# Side-chain swaps in a minibinder against a Rhizobium DUF1851 protein

The target was a DUF1851 domain-containing protein from Rhizobium.

Target sequence: MNKIYEDIVHKYGNPVLKIPFTDQEHLALRRFFPNQVADFCFNIGRSVLRDGLIQSCHPDDMRGVLALILGADRDFSHDNCHAFAYSAFGVIFFWMEEYGYGNISIYEGRLTHKNFVKGQHAGPMAVNAVSVPFWLSDQALDFEDDAGKPLFKRAAKKLGSLEIGECYGFVPALALGGIADIAHLKRLKAPEHFAIVAQAMEYNLIDVQGYGQSVAVRPIGPR

Starting binder sequence: MTVEEIAAEFDRGIPNLMRELERARKRINRRAERGDPGDRERVRRDLRKRKRLRRRANDIDLAFALALFAGEINEELGERFQEEMRKVRRELN

Computed backbone of the complex, before any changes:
């Protein structure tokens, strides 16, 4: 049993909803990830955790979404960035070959990758960063409406709990003039909805500096 | 994050964020108590400021989590950081 997976289960309990990867999907993980990360993915499968606030996924579930965002970029691509988790509100967590952990906030147009920005390849301890999406606070993973009120619990009550492969998303998307409130929030299939938003958003590589200050390093995509 | 950057967040970053959040909350509450129609735009401005402060809190959480799981800080410092961030999150509510 993978230690990273065991620690998550110890803290949050067994996933209520879980679909193991198929043998074919399992085989593909060895090509995408270092062995310790691939082992974690084997153990967790497609799981809904923390009442749907965070889900693990197969990299191929998000391959099309990443192609829309990253496919024209000179450094990041859907071929070297492999999603392993996503939040209910459109943060995709991925492993980049050679550089390790990164994330994309689909709804906010932000790509964060500490190691890449610092020019540092993933060291031996970098594999432990796959715990981060599952460790982050409820408030860090949640999304607020236009009045500054958290949406996750209200979404679950109004729309029902998320199934594997679902998200909460705004219709119309915020980038297309949508409204961030509970009345416009829908329960949707995550890859399909993320693809719609990805086509309407511009994305920036973000450097997170001291005191929570962050700066846009450059746009993602063609120059 | 390095150990030095984490110490700076404890000593300066988090306290500064708490003070900014407290000021923003007080401004929003005072304007809501007055009920002045002209205050709607000022409330929207304060809510945008609060959103930026929440993003800073999220970015601090992420940077800290990455440092913790990279082995750059220990579990005791991790628990202390989470406790301080719980205070920040209460002020954001």
């Amino acid at each position: 049993m993978n230690k990273i997976y065991e620690d998550i289960v110890h803290k949050y309990g067994n996933p209520v909803l879980k679909i193991p990867f198929t043998d074919q999907e399992h085989l593909a993980l060895r090509r995408f990830f270092p062995n310790q990360v691939a082992d974690f993915c084997f153990n967790i499968g497609r799981s809904v955790l923390r009442d749907g606030l965070i889900q693990s996924c197969h990299p191929d579930d998000m391959r099309g979404v990443l192609a829309l965002i990253l496919g024209a970029d000179r450094d990041f691509s859907h071929d070297n960035c492999h999603a392993f988790a996503y939040s209910a509100f459109g943060v995709i967590f991925f492993w980049m070959e050679e550089y390790g952990y990164g994330n994309i906030s689909i709804y906010e147009g932000r790509l964060t990758h500490k190691n890449f920005v610092k020019g540092q390849h993933a060291g031996p301890m970098a594999v432990n960063a796959v715990s981060v999406p599952f460790w982050l606070s409820d408030q860090a993973l949640d999304f607020e409406d236009d009045a500054g009120k958290p949406l996750f619990k209200r979404a679950a009550k109004k729309l029902g709990s998320l199934e594997i492969g679902e998200c909460y998303g705004f219709v119309p998307a915020l980038a297309l003039g949508g409204i961030a409130d509970i009345a416009h929030l829908k329960r949707l299939k995550a890859p399909e909805h993320f693809a719609i938003v990805a086509q309407a958003m511009e994305y920036n590589l973000i450097d997170v500096q001291g005191y929570g200050q962050s700066v846009a390093v450059r746009p993602i995509g063609p120059r | 994050m390095t150990v030095e950057e984490i110490a700076a967040e404890f000593d300066r970053g988090i306290p500064n964020l708490m003070r900014e959040l407290e000021r923003a909350r007080k401004r929003i509450n005072r304007r809501a108590e007055r009920g002045d129609p002209g205050d709607r735009e000022r409330v929207r401005r304060d809510l945008r400021k609060r959103k930026r402060l929440r993003r800073r809190a999220n970015d601090i959480d992420l940077a800290f989590a990455l440092a913790l799981f990279a082995g750059e800080i220990n579990e005791e410092l991790g628990e202390r950081f989470q406790e301080e961030m719980r205070k920040v999150r209460r002020e954001l509510n």

All structures and outcomes here were computed predictions, and none was measured experimentally.

## Step 1: Positions 56 and 58

By the model's reckoning, aspartate in place of Arg56 with serine in place of Asn58 made a far weaker binder than the starting baseline. On the binder's second helix, Arg56 had hydrogen-bonded to the backbone of target Tyr211 and touched Gly212, while Asn58 had rested on target Ala140. The variant could not be placed reliably on the target, so neither swap could be singled out.

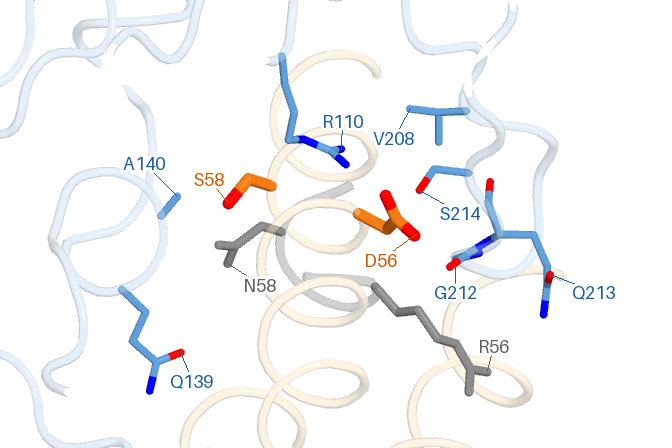
Aspartate in place of Arg56 and serine in place of Asn58 near target Ala140 and Gly212, with old side chains gray, new ones orange and target residues blue. Throughout, dashed lines are the polar contacts of just the one model drawn; the text goes by what most predictions agree on, which may be fewer bonds.

## Step 2: Positions 66 and 69

Methionine in place of Leu66 and asparagine in place of Phe69 on the binder: predicted binding fell far below the baseline. Leu66 had lain against target Tyr101 and Lys114, and Phe69 had covered target Asn128, Ser131, Val132 and Trp135. No dependable complex emerged to show what the replacements did.

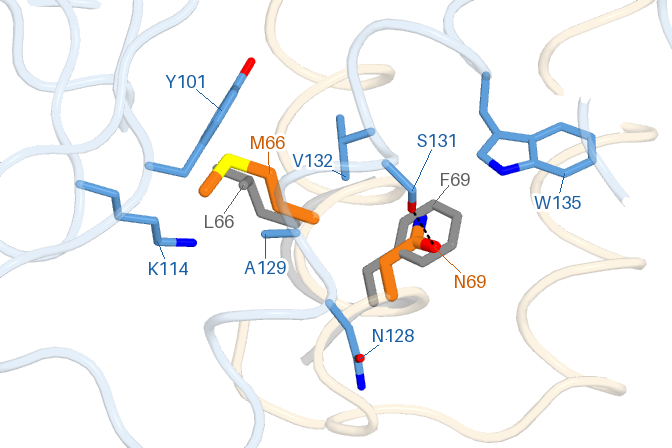
Methionine in place of Leu66 and asparagine in place of Phe69, near target Tyr101, Val132 and Trp135.

## Step 3: Position 58

Leucine in place of Asn58 was predicted to leave the binder holding the target more tightly. Both residues sat against target Ala140, whose methyl group plausibly suited a nonpolar neighbor better. Elsewhere, binder Arg25 and Asn29 reached the target loop from Ala147 to Lys149, while binder Ala8 and Glu9 left target Tyr211. Leu58 joined the baseline.

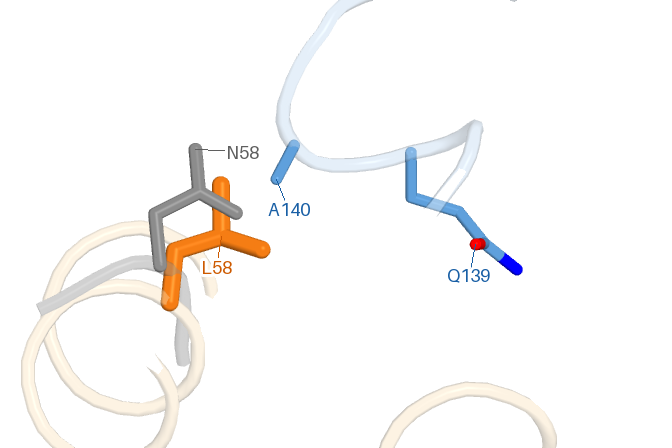
Leucine in place of Asn58, beside target Gln139 and Ala140.

## Step 4: Positions 54 and 59

The computed effect of methionine in place of Arg54 and alanine in place of Asp59 was severely detrimental. Binder Arg54 had formed a salt bridge with target Glu144 and a hydrogen bond to the backbone of Gln139. Binder Asp59 had paired with target Arg110 and hydrogen-bonded to Ser214. Neither new side chain could supply that chemistry, and the variant's placement was uncertain.

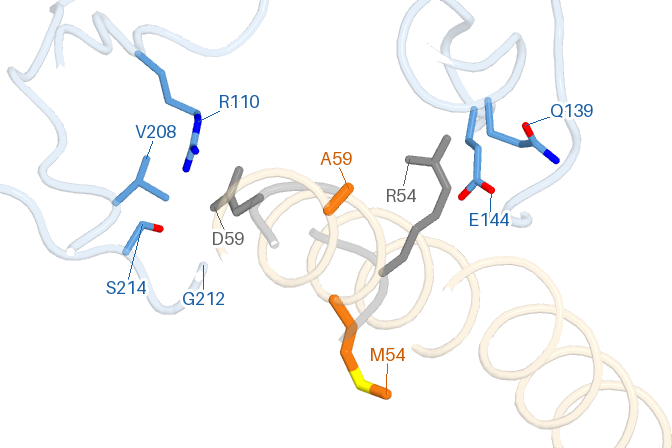
Methionine in place of Arg54 and alanine in place of Asp59, laid onto the earlier pose near target Arg110, Glu144 and Ser214.

## Step 5: Position 54

With tyrosine in place of Arg54, the model judged the binder about as good as the baseline, and the swap was not kept. The ring still leaned on target Glu144, without the salt bridge or the bond to target Gln139. That charge pair therefore looked dispensable, which cast suspicion on the loss of binder Asp59 in step 4.

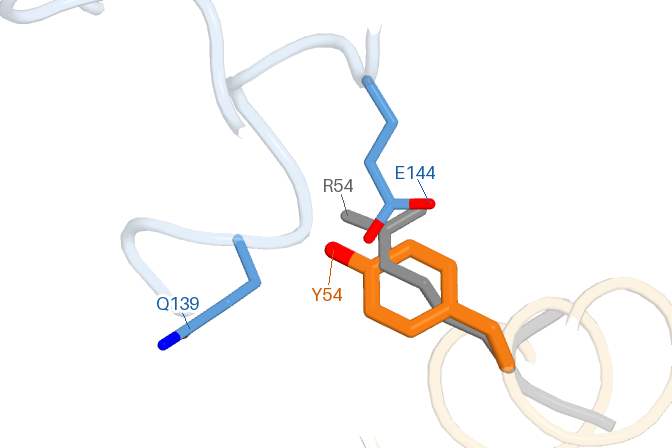
Tyrosine in place of Arg54, beside target Gln139 and Glu144.

## Step 6: Position 58

Valine in place of Leu58 on the binder: modelled binding stayed roughly flat. Valine preserved the contact with target Ala140, suggesting that nonpolar character mattered more here than length. The baseline retained leucine.

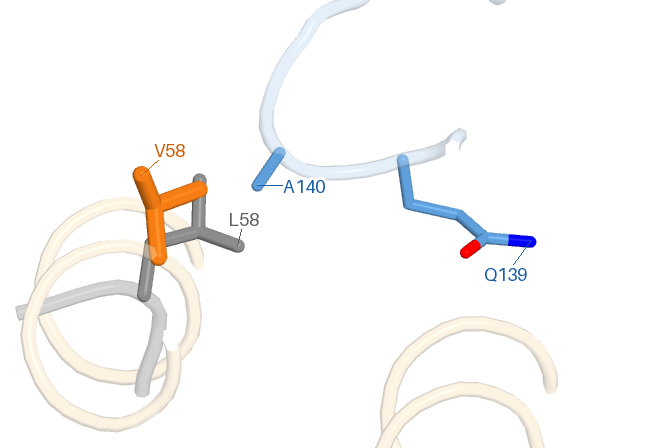
Valine in place of Leu58, beside target Gln139 and Ala140.

## Step 7: Positions 58 and 59

Glutamate in place of Leu58 and alanine in place of Asp59 left the binder with a much looser predicted grip. Glu58 only grazed target Gln139 and Ala140. Ala59 still met target Gly212, but the links to target Arg110 and Ser214 were gone. Either the lost nonpolar packing or the lost polar bonds could have been responsible.

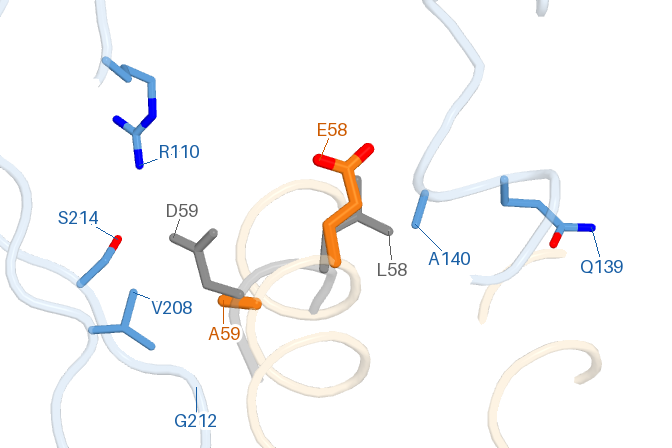
Glutamate in place of Leu58 and alanine in place of Asp59, near target Arg110, Ala140 and Ser214.

## Step 8: Positions 59 and 84

The effect of tyrosine in place of Asp59 and phenylalanine in place of Glu84 on predicted binding was strongly unfavorable. Glu84, on the binder's third helix, had touched target Tyr211, and the variant had no trustworthy pose. Every variant lacking Asp59 had fared badly, hinting that its pairing with target Arg110 mattered, although it was never swapped alone.

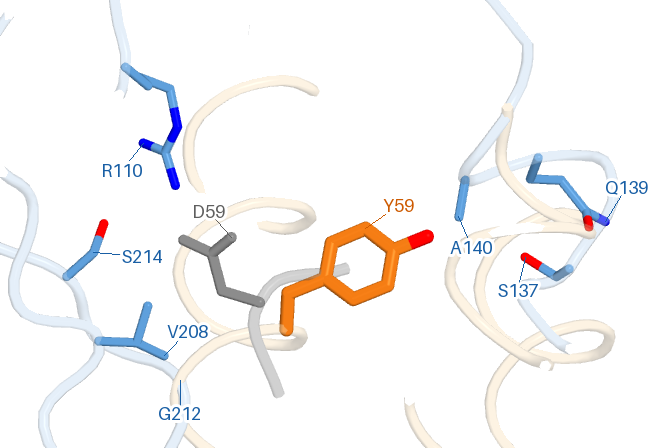
Tyrosine in place of Asp59, laid onto the earlier pose near target Arg110, Val208 and Ser214.

## Step 9: Positions 11 and 61

By the model's estimate, asparagine in place of Asp11 with glutamate in place of Asp61 gave a stronger binder than the baseline. Asp61 had scarcely reached target Ser137. Glutamate, one carbon longer, hydrogen-bonded to that serine's side chain and backbone and nestled against target Leu136.

Binder position 11 went only from no steady contact to brushing target Trp135, against which binder Phe64, Ala65 and Leu68 also settled. The longer reach of Glu61 seemed the likelier explanation, but the swaps were not separated. Both were carried forward.

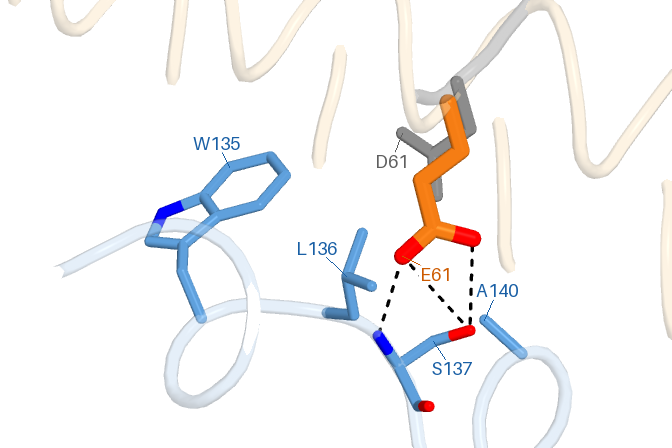
Glutamate in place of Asp61, beside target Trp135, Leu136 and Ser137.

## Step 10: Positions 69 and 70

Threonine in place of Phe69 and valine in place of Ala70 on the binder: predicted binding was about level, and the baseline stood. Thr69 kept the backbone hydrogen bond to target Asn128 and the contact with Val132, but gave up Ser131 and Trp135. Val70 met target Met125 more fully than alanine had, possibly offsetting the missing ring.

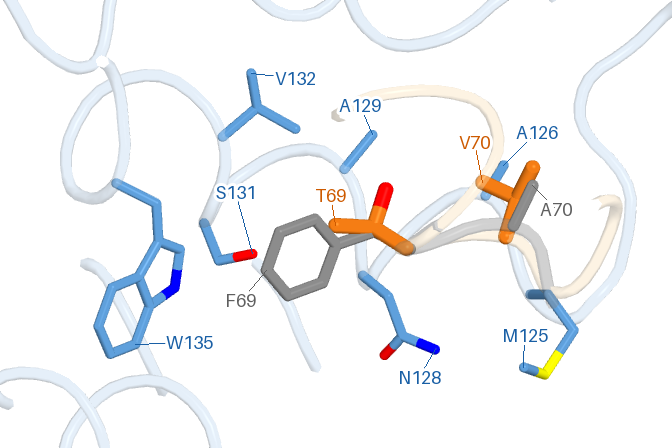
Threonine in place of Phe69 and valine in place of Ala70, near target Met125, Asn128 and Val132.

## Step 11: Positions 55 and 68

Tryptophan in place of Arg55 and isoleucine in place of Leu68 were predicted to make the binder hold on far less tightly. Arg55 had formed a salt bridge with target Glu108, despite lying near the like-charged target Arg110. Tryptophan touched both and hydrogen-bonded to Glu108, but offered no charge. Since Ile68 kept leucine's contact with target Trp135, the lost salt bridge or the bulky indole seemed the likelier cause.

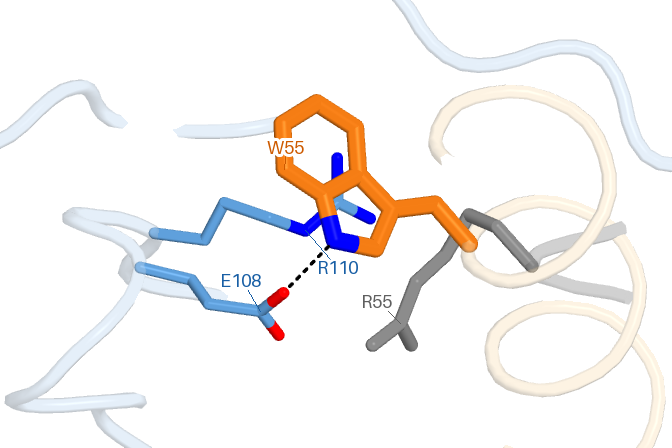
Tryptophan in place of Arg55, beside target Glu108 and Arg110.

## Step 12: Positions 25 and 60

The modelled effect of tyrosine in place of Arg25 and valine in place of Ile60 was very damaging. From the binder's first helix, Tyr25 still reached target Gly148 and Lys149 but lost Ala147, whose backbone bond to binder Asn29 also vanished. Ile60 had skimmed target Tyr211 and Gly212, whereas valine skimmed only the glycine. A poorer fit at either target loop could have contributed.

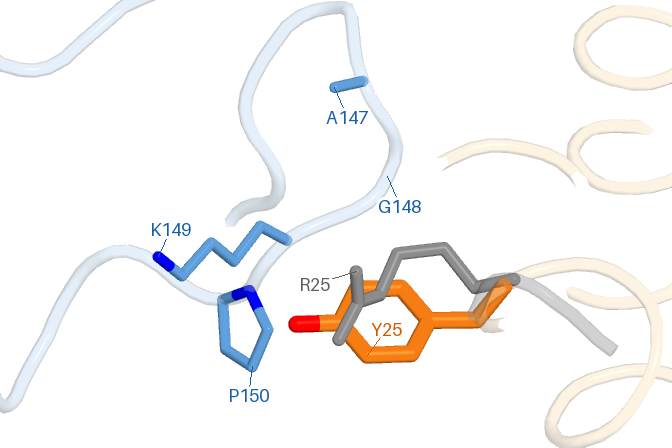
Tyrosine in place of Arg25, beside target Ala147, Gly148 and Lys149.

## Step 13: Positions 11 and 60

The model rated the variant with tyrosine in place of Asn11 and tryptophan in place of Ile60 about equal to the baseline. Tyr11 lost asparagine's faint touch on target Trp135. Trp60 pressed against target Tyr211 and Gly212, but binder Leu77, Arg80 and Phe81 came off that tyrosine. New packing apparently just replaced old, and neither swap was kept.

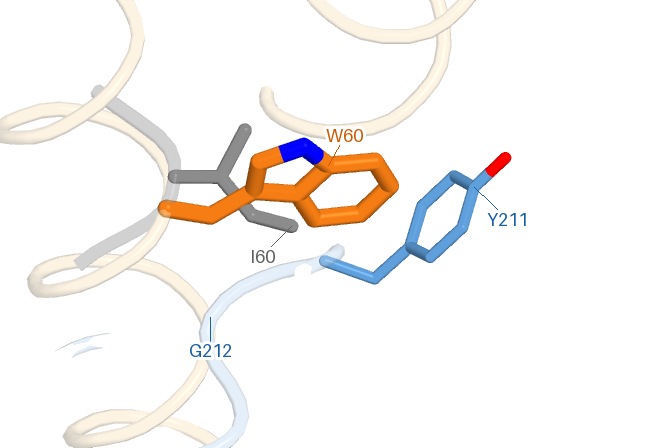
Tryptophan in place of Ile60, beside target Tyr211 and Gly212.

## Step 14: Positions 47 and 80

Serine in place of Leu47 and leucine in place of Arg80 on the binder: computed binding hardly moved, and the baseline stayed. Serine dropped only marginal contacts with target Asp146 and Ala147. Leu80 lay against target Tyr211 as arginine had, suggesting that this contact needed no charge.

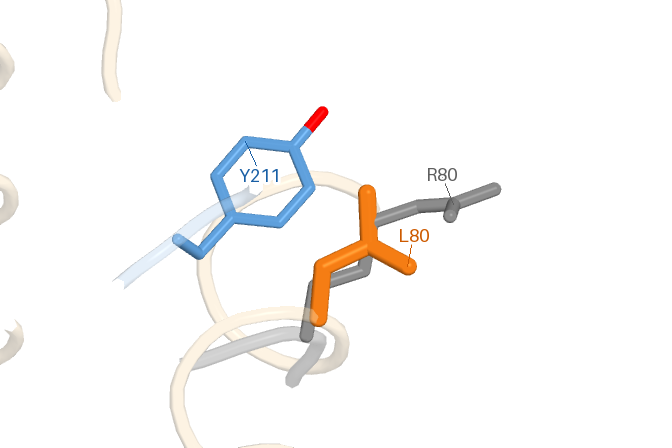
Leucine in place of Arg80, beside target Tyr211.

## Step 15: Positions 29 and 69

In the prediction, isoleucine in place of Asn29 and serine in place of Phe69 left the binder attached about as tightly as before. Ile29 lost the hydrogen bond to the backbone of target Ala147, so that bond alone probably did not explain step 12. Ser69 held only target Asn128, with its backbone hydrogen bond intact. The contacts did not explain why shedding the ring cost so little. Neither swap was retained.

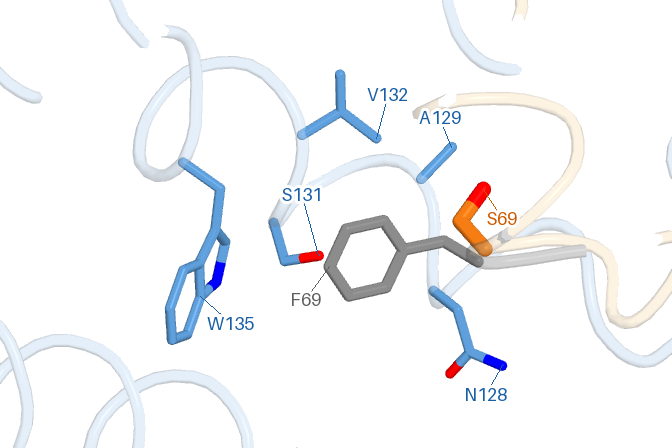
Serine in place of Phe69, near target Asn128, Val132 and Trp135.

## Step 16: Positions 15 and 65

The effect of glutamine in place of Pro15 and leucine in place of Ala65 on predicted binding was favorable. Proline had made no steady contact, whereas Gln15 hydrogen-bonded to target Gln139. Removing a proline may also have steadied the binder's first helix. Leu65 kept alanine's contacts with target Val132 and Trp135 and extended to Leu136, plausibly filling that nonpolar patch better, although binder Phe64 and Leu68 slipped off Trp135. The credit could not be divided, and both swaps entered the baseline.

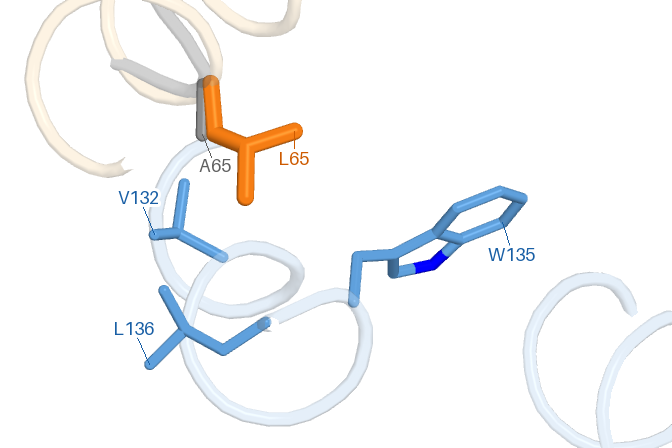
Leucine in place of Ala65, beside target Val132, Trp135 and Leu136.

## What this target wanted from a binder

The best design came from step 16 and was predicted to bind far better than the start, from which it differed by Asn11, Gln15, Leu58, Glu61 and Leu65.

Final binder sequence: MTVEEIAAEFNRGIQNLMRELERARKRINRRAERGDPGDRERVRRDLRKRKRLRRRALDIELAFLLALFAGEINEELGERFQEEMRKVRRELN

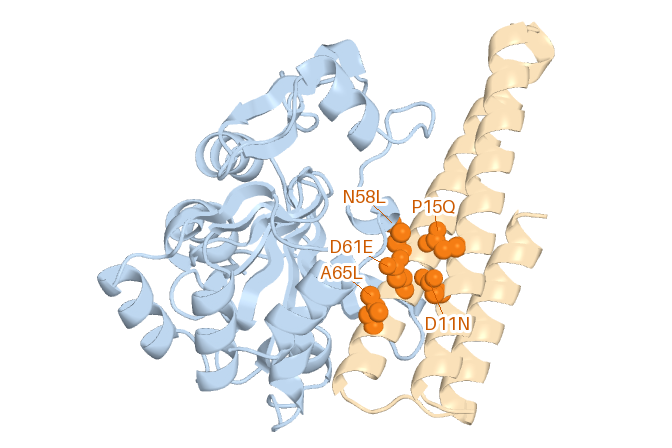
The whole final complex, with the target pale blue, the binder pale orange and side chains that differ from the start as orange spheres.

The binder's second helix carried most of the interface. There the predictions favored leucine or valine at 58 against target Ala140 and, on the evidence of paired swaps, leucine at 65 against target Val132, Trp135 and Leu136. Paired swaps also pointed to arginine at 55 for target Glu108, aspartate at 59 for target Arg110 and Ser214, and glutamate at 61 for target Ser137. On the flanks, the favored design set binder Gln15 by target Gln139, binder Arg25 along the target's Ala147 loop, and the third helix against target Tyr211.

Binder positions 29, 47, 54, 69 and 80 accepted quite different side chains in at least one variant. The predictions argued against removing the charges at 55 or 59, against a charge reversal at 56 combined with serine at 58, and against pairing Tyr25 with Val60 or Met66 with Asn69. Because position 69 tolerated other small polar residues, they also favored, tentatively, leaving binder Leu66 against target Tyr101.